Engineer: The target has a single tryptophan, in a loop beside a phenylalanine and a proline, and that is where our minibinder is meant to sit. The protein is the ATP-binding protein of an ABC transporter from Lactobacillales, possibly just one domain of it.

Target: MTIQVKGLRKKYFNKEAVKGVDFTIEPESIIGLLGRNGAGKSTVLNMIARRIEKTSGDITLDGVDLHKTPRAMHQVYLSSTENWFPKEYKFKDLLSIYKKTYPEFDSEFAEELIKVFGVNVKERFSKASTGYQSIMKIILALCNPSEYIFMDEPVLGLDANHRHIFNKKLLEAYARNPRTFVIATHLIEEVASFLEKVIVIKDGVVTEEVMVEEVLGKGYVVSGATSLVQEFVADKNVQETEQIGNITRAVVIGKKGEIPQGLDFSPLTLQDYFISITRKENE

Starting binder: MTLEDIEKFAKEQGALNLNDLFYIYGEVIKQIEEEGKEYSEEEEKELFKKLLKEYLEEMEKNN

Structure prediction before any mutation:
């Protein structure tokens, strides 16, 4: 079952936050919604989750209006950057009500995540730091049984170690119960290795929608002595070069041919690809 | 709003998920702040019931 977004718009009184976007959310997939803060990520997620009313456009599940299908809407979970838990709630209180409300809430995984992240369940959510609140919301979302889990900036305020833990535990959550995770973030390098699909939003417009497998097959990275790299890529489509001393690294779009002696080849990374298209758009 | 209140509303409104109930609670807090006056716990709960009813009716109307 697939969510389709077509011509989705949101106008506020004096600006258009989302300007007619189209994209697809596949089942049982880990999808990145990438863009700078203010690009429209949260607005799109809030419209899908029916937190705010769309101005126009369609959000469908297998061709049927998602918002007119209450059973399907129950399978949409949004972990928002906004938090409206009562001020007195401790994390243990949130865990308790989630366990009671969702019969299939993964309590065993929640206990593991509490230990791995080092969470004090007696901590009040409202008094926790941004990073600690992010960890608490991650635990609630990853253990939630909903078919579509949208996470808006889930690693906000986390250090590098906790971001690494999040990435590992997201994959484990998927393995335990395959479902769709949509990660909205401005930090592509933090999530790139686990995504199956990337949707890029800039200034309220979707500028890119690509399967990661297709991107990685579009090119390669070649490195070695500068003179050898320059000779090799002279007739190639080079998107980016970087030189440190006598070593040059070049991102090449196209099929990899025969491997010349003295050069190192590596797969195109998602980060290299998106840096290259971002630089092109800014020209 | 207490844990028992939220739990009760979740059971009564099996058509909504818990995330929606916390969203509606957020709308209650926003409305109270806009009015600039204090609500008792019972007044807060009654406003929550009103907004929940409106949300459910809007949902049915779109079906």

What else is at the site?

Analyst: The target's W84, F85, P86 and Y89 lie next to a helix carrying I97, Y98, K100 and T101, followed by Y102. Nearby are a strand with Y77 and L78, and a loop with R50 and R51. The binder faces them mainly with its first two helices. Every structure and outcome we discuss is computed, and none is measured.

Engineer: Does A10Q/F22Y make a worse binder than the starting design?

Analyst: Yes, it is predicted to bind worse. The binder's A10 only grazes the target's T101, while F22 rests against F85, P86 and Y89. The variant has no reliable placement, so its contacts are unknown. Both substitutions add polar groups, which may suit this greasy surface poorly.

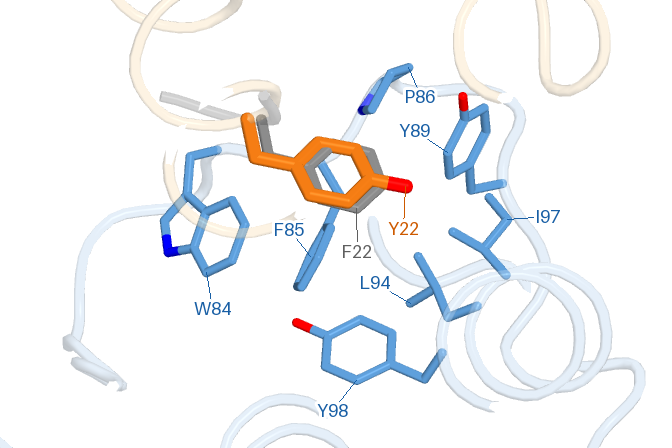
F22Y near the target's F85, P86 and Y89, with the old side chain gray, the new one orange and target residues blue. In every panel, a dashed line is a polar contact in that particular model; the discussion ignores those that don't recur across predictions.

Engineer: Is binding lower or higher after N17V/Y25V?

Analyst: Lower, by prediction. The binder's N17 hydrogen-bonds to the backbone of the target's V76 and touches Y102, while Y25 lies against P86. Valine offers neither a side-chain hydrogen bond nor a ring. Either loss could matter, but no convincing complex emerges to tell us which.

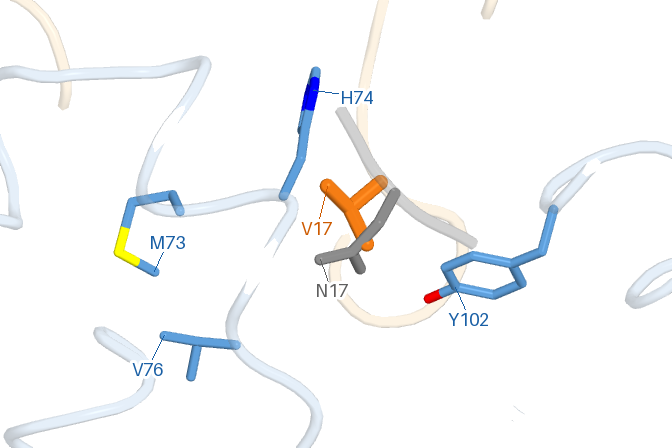
N17V with the target's M73, H74, V76 and Y102.

Engineer: Does L3Q/Y25F strengthen the hold on the target?

Analyst: No, the predicted hold weakens, and the binder's position becomes uncertain. Its L3 nestles against the target's Y89, D93 and I97, with a backbone hydrogen bond to Y89. Phenylalanine at 25 keeps a ring to offer P86, so I suspect the polar glutamine, though this pair cannot prove it.

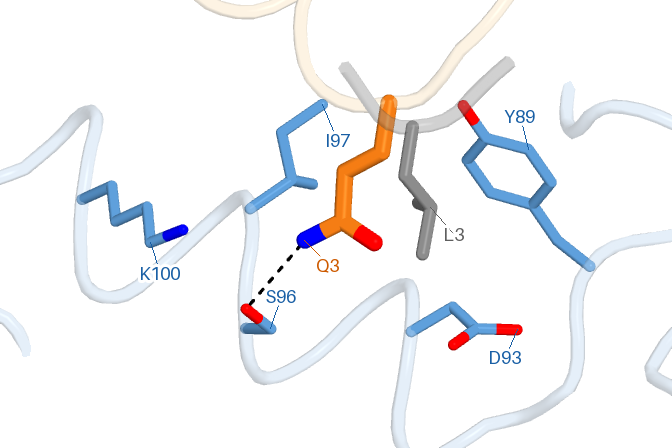
L3Q with the target's Y89, D93 and I97.

Engineer: Is the binder worse with L18I alone?

Analyst: No, it is expected to bind about the same, so we keep leucine. The binder's L18 fits among the target's I97, Y98, T101 and Y102. Isoleucine preserves all that and reaches Y77, while the binder's T2 loses its backbone hydrogen bond to Y89. The pocket seems to accept either similarly sized hydrophobic side chain.

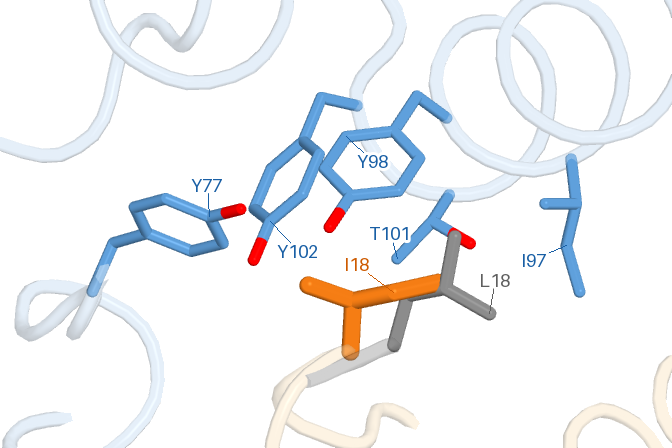
L18I among the target's Y77, I97, Y98, T101 and Y102.

Engineer: Which way does binding go with L18Y/I29V?

Analyst: Predicted binding goes down, and no dependable pose remains. The binder's I29 has no consistent target contact at this stage, which points to position 18. A long ring with a hydroxyl may not fit where leucine and isoleucine do, though trimming I29 could also affect the binder's fold.

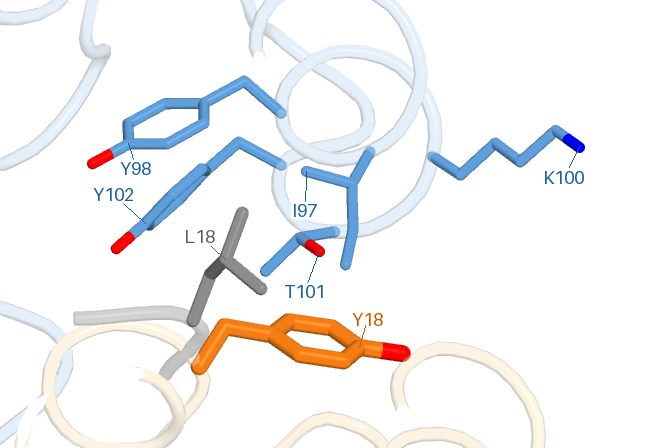
L18Y with the target's I97, Y98, T101 and Y102.

Engineer: Does E7H/F22Y tighten the grip?

Analyst: No, the modelled grip is weaker, with no well-defined complex. The binder's E7 forms a salt bridge with the target's K100, which histidine cannot reproduce. Tyrosine at 22 again brings a hydroxyl toward F85, P86 and Y89. Both variants with F22Y fare worse, but each has a second substitution.

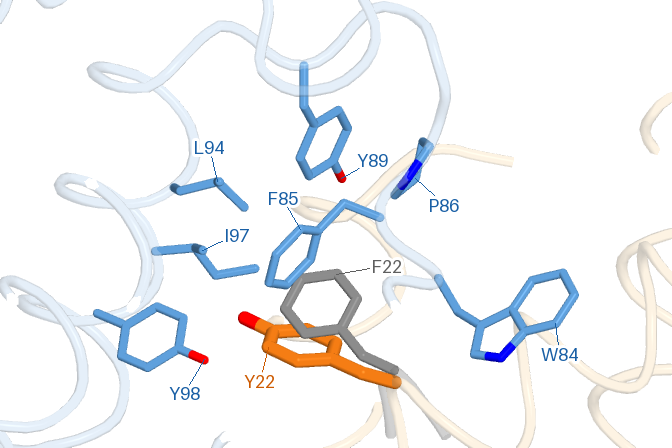
F22Y near the target's F85, P86 and Y89, with the variant laid onto the earlier design's pose.

Engineer: Does G14P leave us with a worse binder?

Analyst: No, it is predicted to bind better, and it becomes the best design so far. Glycine and proline alike merely brush the target's H74, and the binder's E7 gains a contact with I97. That hardly explains the result. Proline may stiffen the loop between the first two helices in a useful shape.

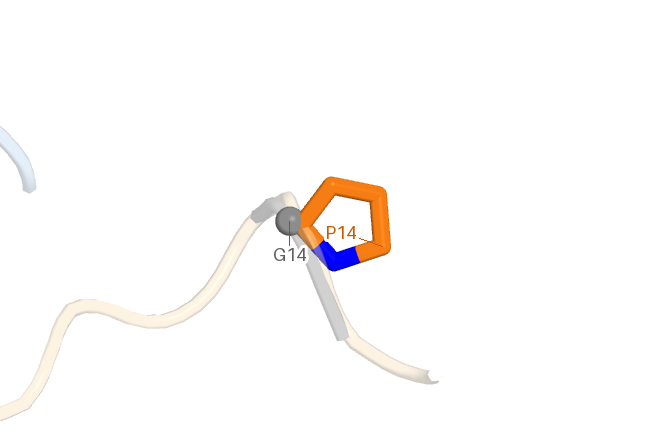
G14P, with no target residue close enough to be drawn.

Engineer: With that proline in place, is binding lower or higher after E7N/L18N?

Analyst: Far lower in the prediction, with no trustworthy placement. Asparagine at 7 gives up the charge that pairs with the target's K100. At 18 it replaces a leucine surrounded by I97, Y98, T101 and Y102 with a polar amide. Both plausibly hurt.

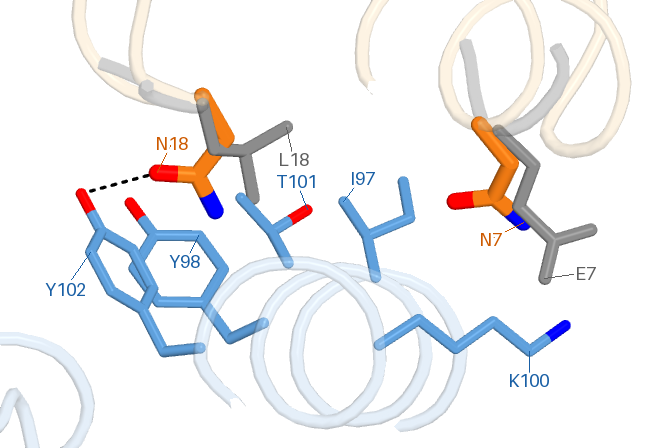
L18N and E7N with the target's I97, Y98, K100, T101 and Y102.

Engineer: Does N19Y/I29E strengthen binding?

Analyst: No, computed binding gets weaker. The binder's N19 hydrogen-bonds to the target's R51 and the backbone of L78, and touches Y77. Tyrosine instead leans on R51 and W84, hydrogen-bonding to the latter. Residue 29, which by now touches W84, switches to K87 as glutamate. The binder's F22 and Y23 gain W84 but lose Y89 and R51, respectively. The new contacts apparently do not repay the lost ones.

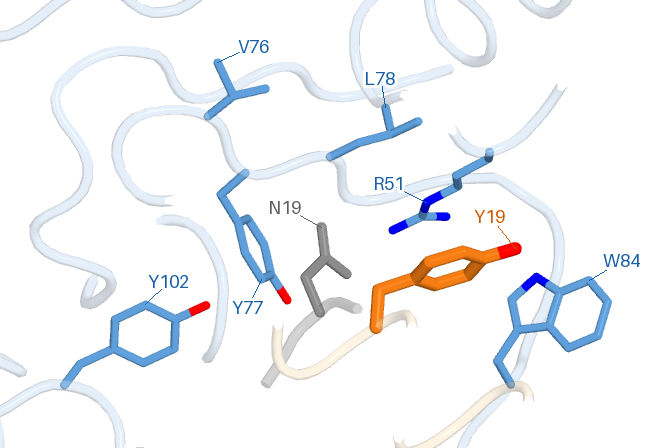
N19Y with the target's R51, Y77, L78 and W84.

Engineer: Is E7K/F22L worse than the best design so far?

Analyst: Yes, it is predicted to bind far worse, and it finds no clear seat. Lysine at 7 would face the target's K100 with a like charge. Leucine at 22 stays hydrophobic but lacks the flat ring that meets F85, P86 and Y89. We cannot divide the blame.

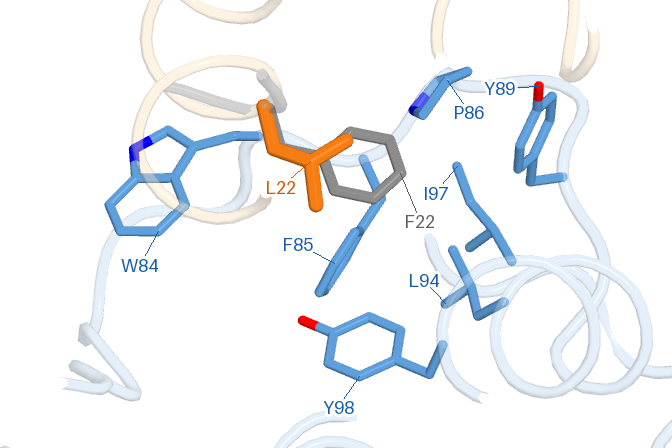
F22L with the target's W84, F85, P86 and Y89.

Engineer: Does Y23W raise or lower binding?

Analyst: Neither; predicted binding is essentially the same, so tyrosine stays. The binder's Y23 lies along the target's R51 and hydrogen-bonds to its backbone. Tryptophan keeps the contact without the bond, suggesting that the bond is dispensable.

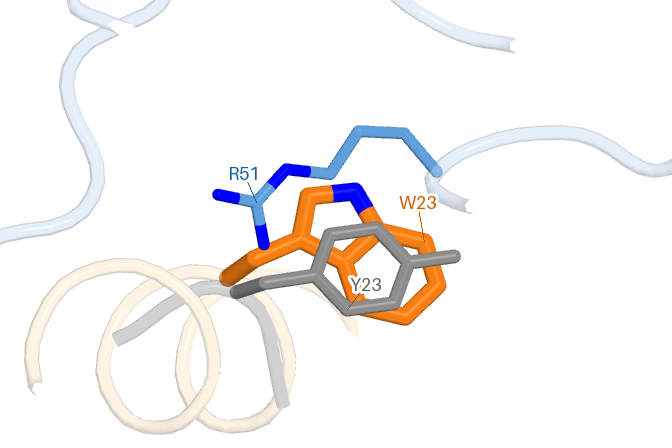
Y23W beside the target's R51.

Engineer: Does A10V/Y23F make the binder hold on more firmly?

Analyst: Yes, the expected hold is much stronger, and we carry both forward. Valine presses against the target's T101, which alanine only skims. Phenylalanine gives up the hydrogen bond to R51 but touches both R51 and W84. New backbone hydrogen bonds link the binder's M1, A15 and N19 to Y89, H74 and Y102, respectively. A snugger hydrophobic fit may seat the whole binder better, though neither substitution can claim the gain alone.

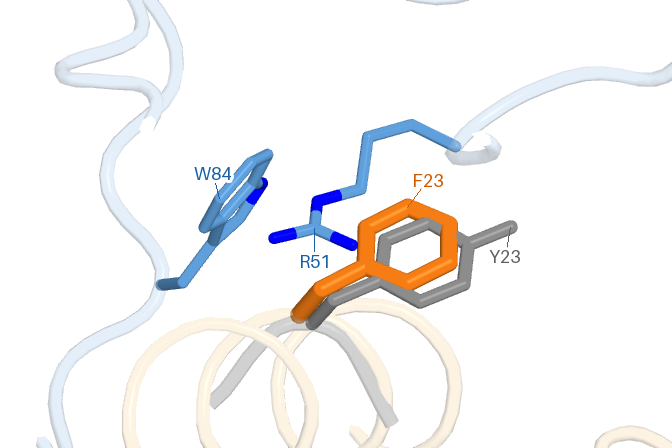
Y23F with the target's R51 and W84.

Engineer: Is the binder worse after N19Q/E58R?

Analyst: Yes, far worse by prediction. Glutamine still reaches the target's Y77 and L78 but loses the hydrogen bonds to R51 and Y102. Arginine at 58 escapes glutamate's repulsion with the target's E53, yet drops a backbone hydrogen bond to R50 and finds no lasting partner. The binder shifts: its L16 meets R50, H67 and P70, and its first three residues lose their hydrogen bonds to Y89. As with tyrosine, a longer side chain at 19 may upset an arrangement that suits asparagine.

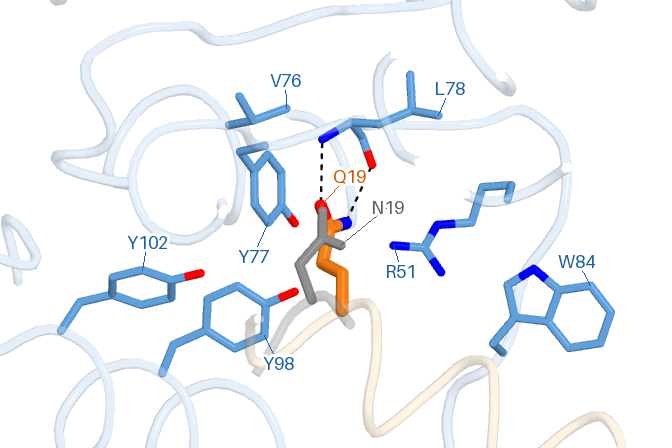
N19Q with the target's R51, Y77, L78 and Y102.

Engineer: Is binding lower or higher with N17T/M59R?

Analyst: Higher in the prediction, so both stay. The binder's N17 by now hydrogen-bonds to the backbone of the target's H74. Threonine touches H74 without that bond, and the binder's L16 loses its bond there too. Arginine keeps methionine's contact with R50 and adds a backbone hydrogen bond, but brings positive charge near R50 and R51. These mixed changes do not clearly explain the gain.

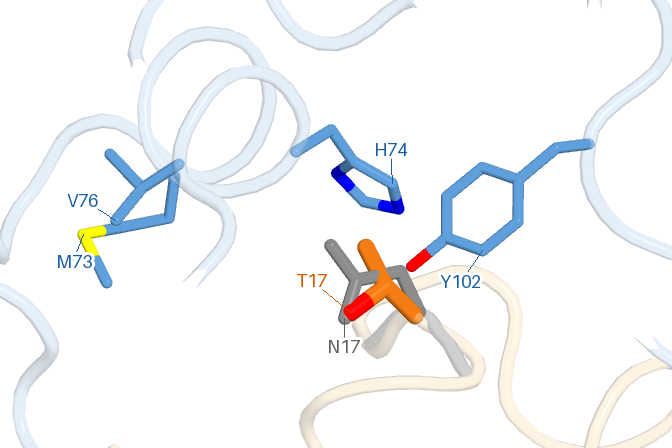
N17T with the target's M73, H74, V76 and Y102.

Engineer: Does I6M/Y25F strengthen the hold?

Analyst: Yes, it strengthens modelled binding and gives the best design so far. Methionine keeps isoleucine's contact with the target's I97, and phenylalanine keeps tyrosine's with F85 and P86. Elsewhere the binder's M1 reaches P86, N63 hydrogen-bonds to R50, and R59 is no longer close to R51. Small adjustments in fit may be responsible. Y25F is evidently tolerated here, which adds to the suspicion of L3Q earlier.

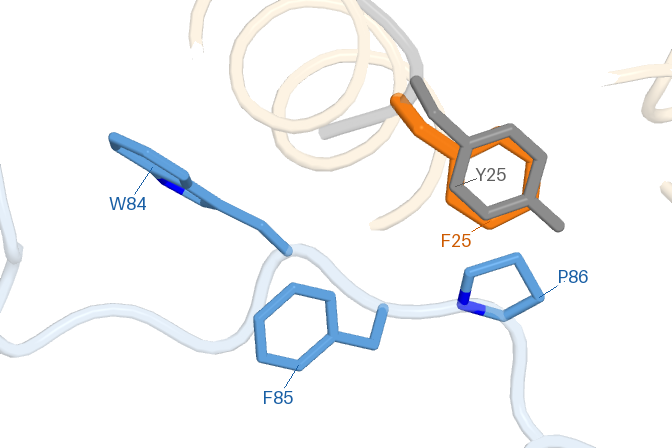
Y25F with the target's W84, F85 and P86.

Engineer: Does E7Y/L16Y make it a worse binder?

Analyst: Yes, predicted binding is far worse, and the complex is too uncertain to read. The binder's L16 makes only glancing contact with the target's H74, whereas E7 touches I97 and pairs with K100. Every variant that removes this glutamate fares worse, suggesting the charge matters, although it is never changed alone.

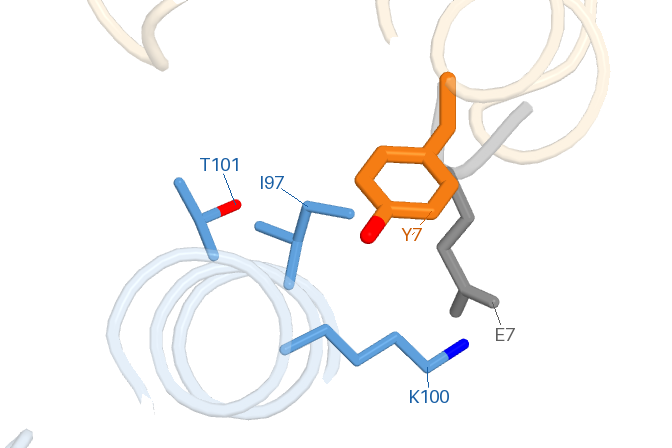
E7Y with the target's I97, K100 and T101.

Engineer: Is binding lower or higher after F23W/G26A?

Analyst: It is expected to be lower. Tryptophan keeps phenylalanine's contacts with the target's R51 and W84, and alanine meets W84 where glycine only grazes it and N83. But the binder's F22 loses W84 and F25 loses F85, while E27 moves away from the like-charged E82. The added bulk may nudge the helix off this loop. Tryptophan was neutral against tyrosine earlier, so it may simply lack phenylalanine's advantage, or the alanine may be the obstacle.

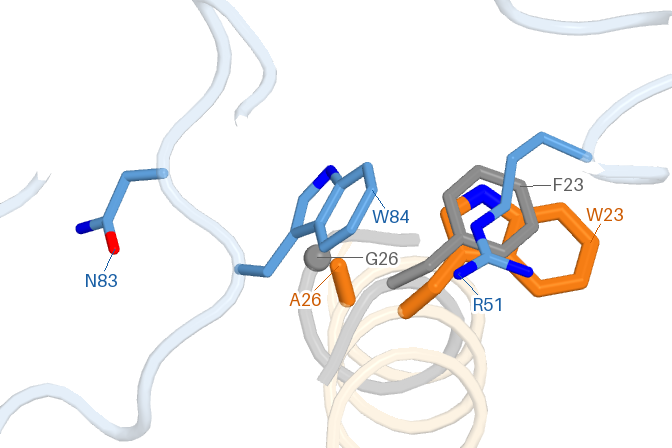
F23W and G26A with the target's R51, N83 and W84.

Engineer: Which design is best overall?

Analyst: The one carrying I6M/A10V/G14P/N17T/Y23F/Y25F/M59R. It is predicted to bind far better than the start, with a confidently modelled interface.

Final binder: MTLEDMEKFVKEQPALTLNDLFFIFGEVIKQIEEEGKEYSEEEEKELFKKLLKEYLEEREKNN

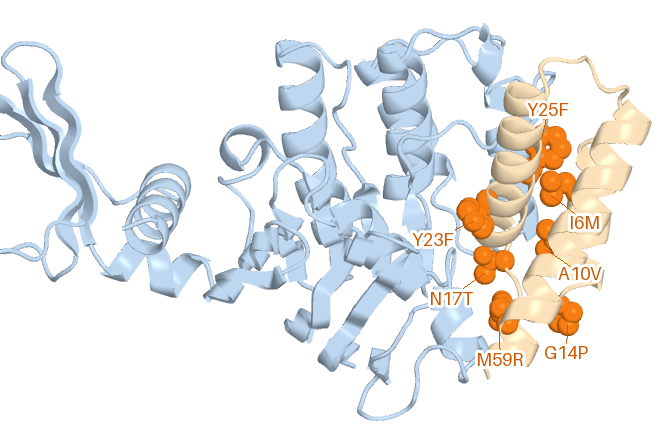
The whole final complex, with the target pale blue, the binder pale orange and side chains that differ from the start as orange spheres.

Engineer: So what does this target want from a binder?

Analyst: The predictions favor a hydrophobic center. The binder's F22 ends up against the target's W84, F85, P86, Y89, L94, I97 and Y98, with leucine or isoleucine at 18 beside it. Phenylalanines at 23 and 25 cover the tryptophan loop, L3, M6 and V10 line the target's helix, and proline suits the loop at 14.

Around that center they favor well-placed polar partners: the binder's E7 for the target's K100, D20 for R51, K30 for E82, and a short asparagine at 19 bridging R51 and the L78 backbone. They disfavor polar replacements at 3 and 18, tyrosine or leucine at 22, longer side chains at 19, losing the negative charge at 7, and extra bulk at 23 and 26 together. Those cautions come from paired substitutions, so each is an inference.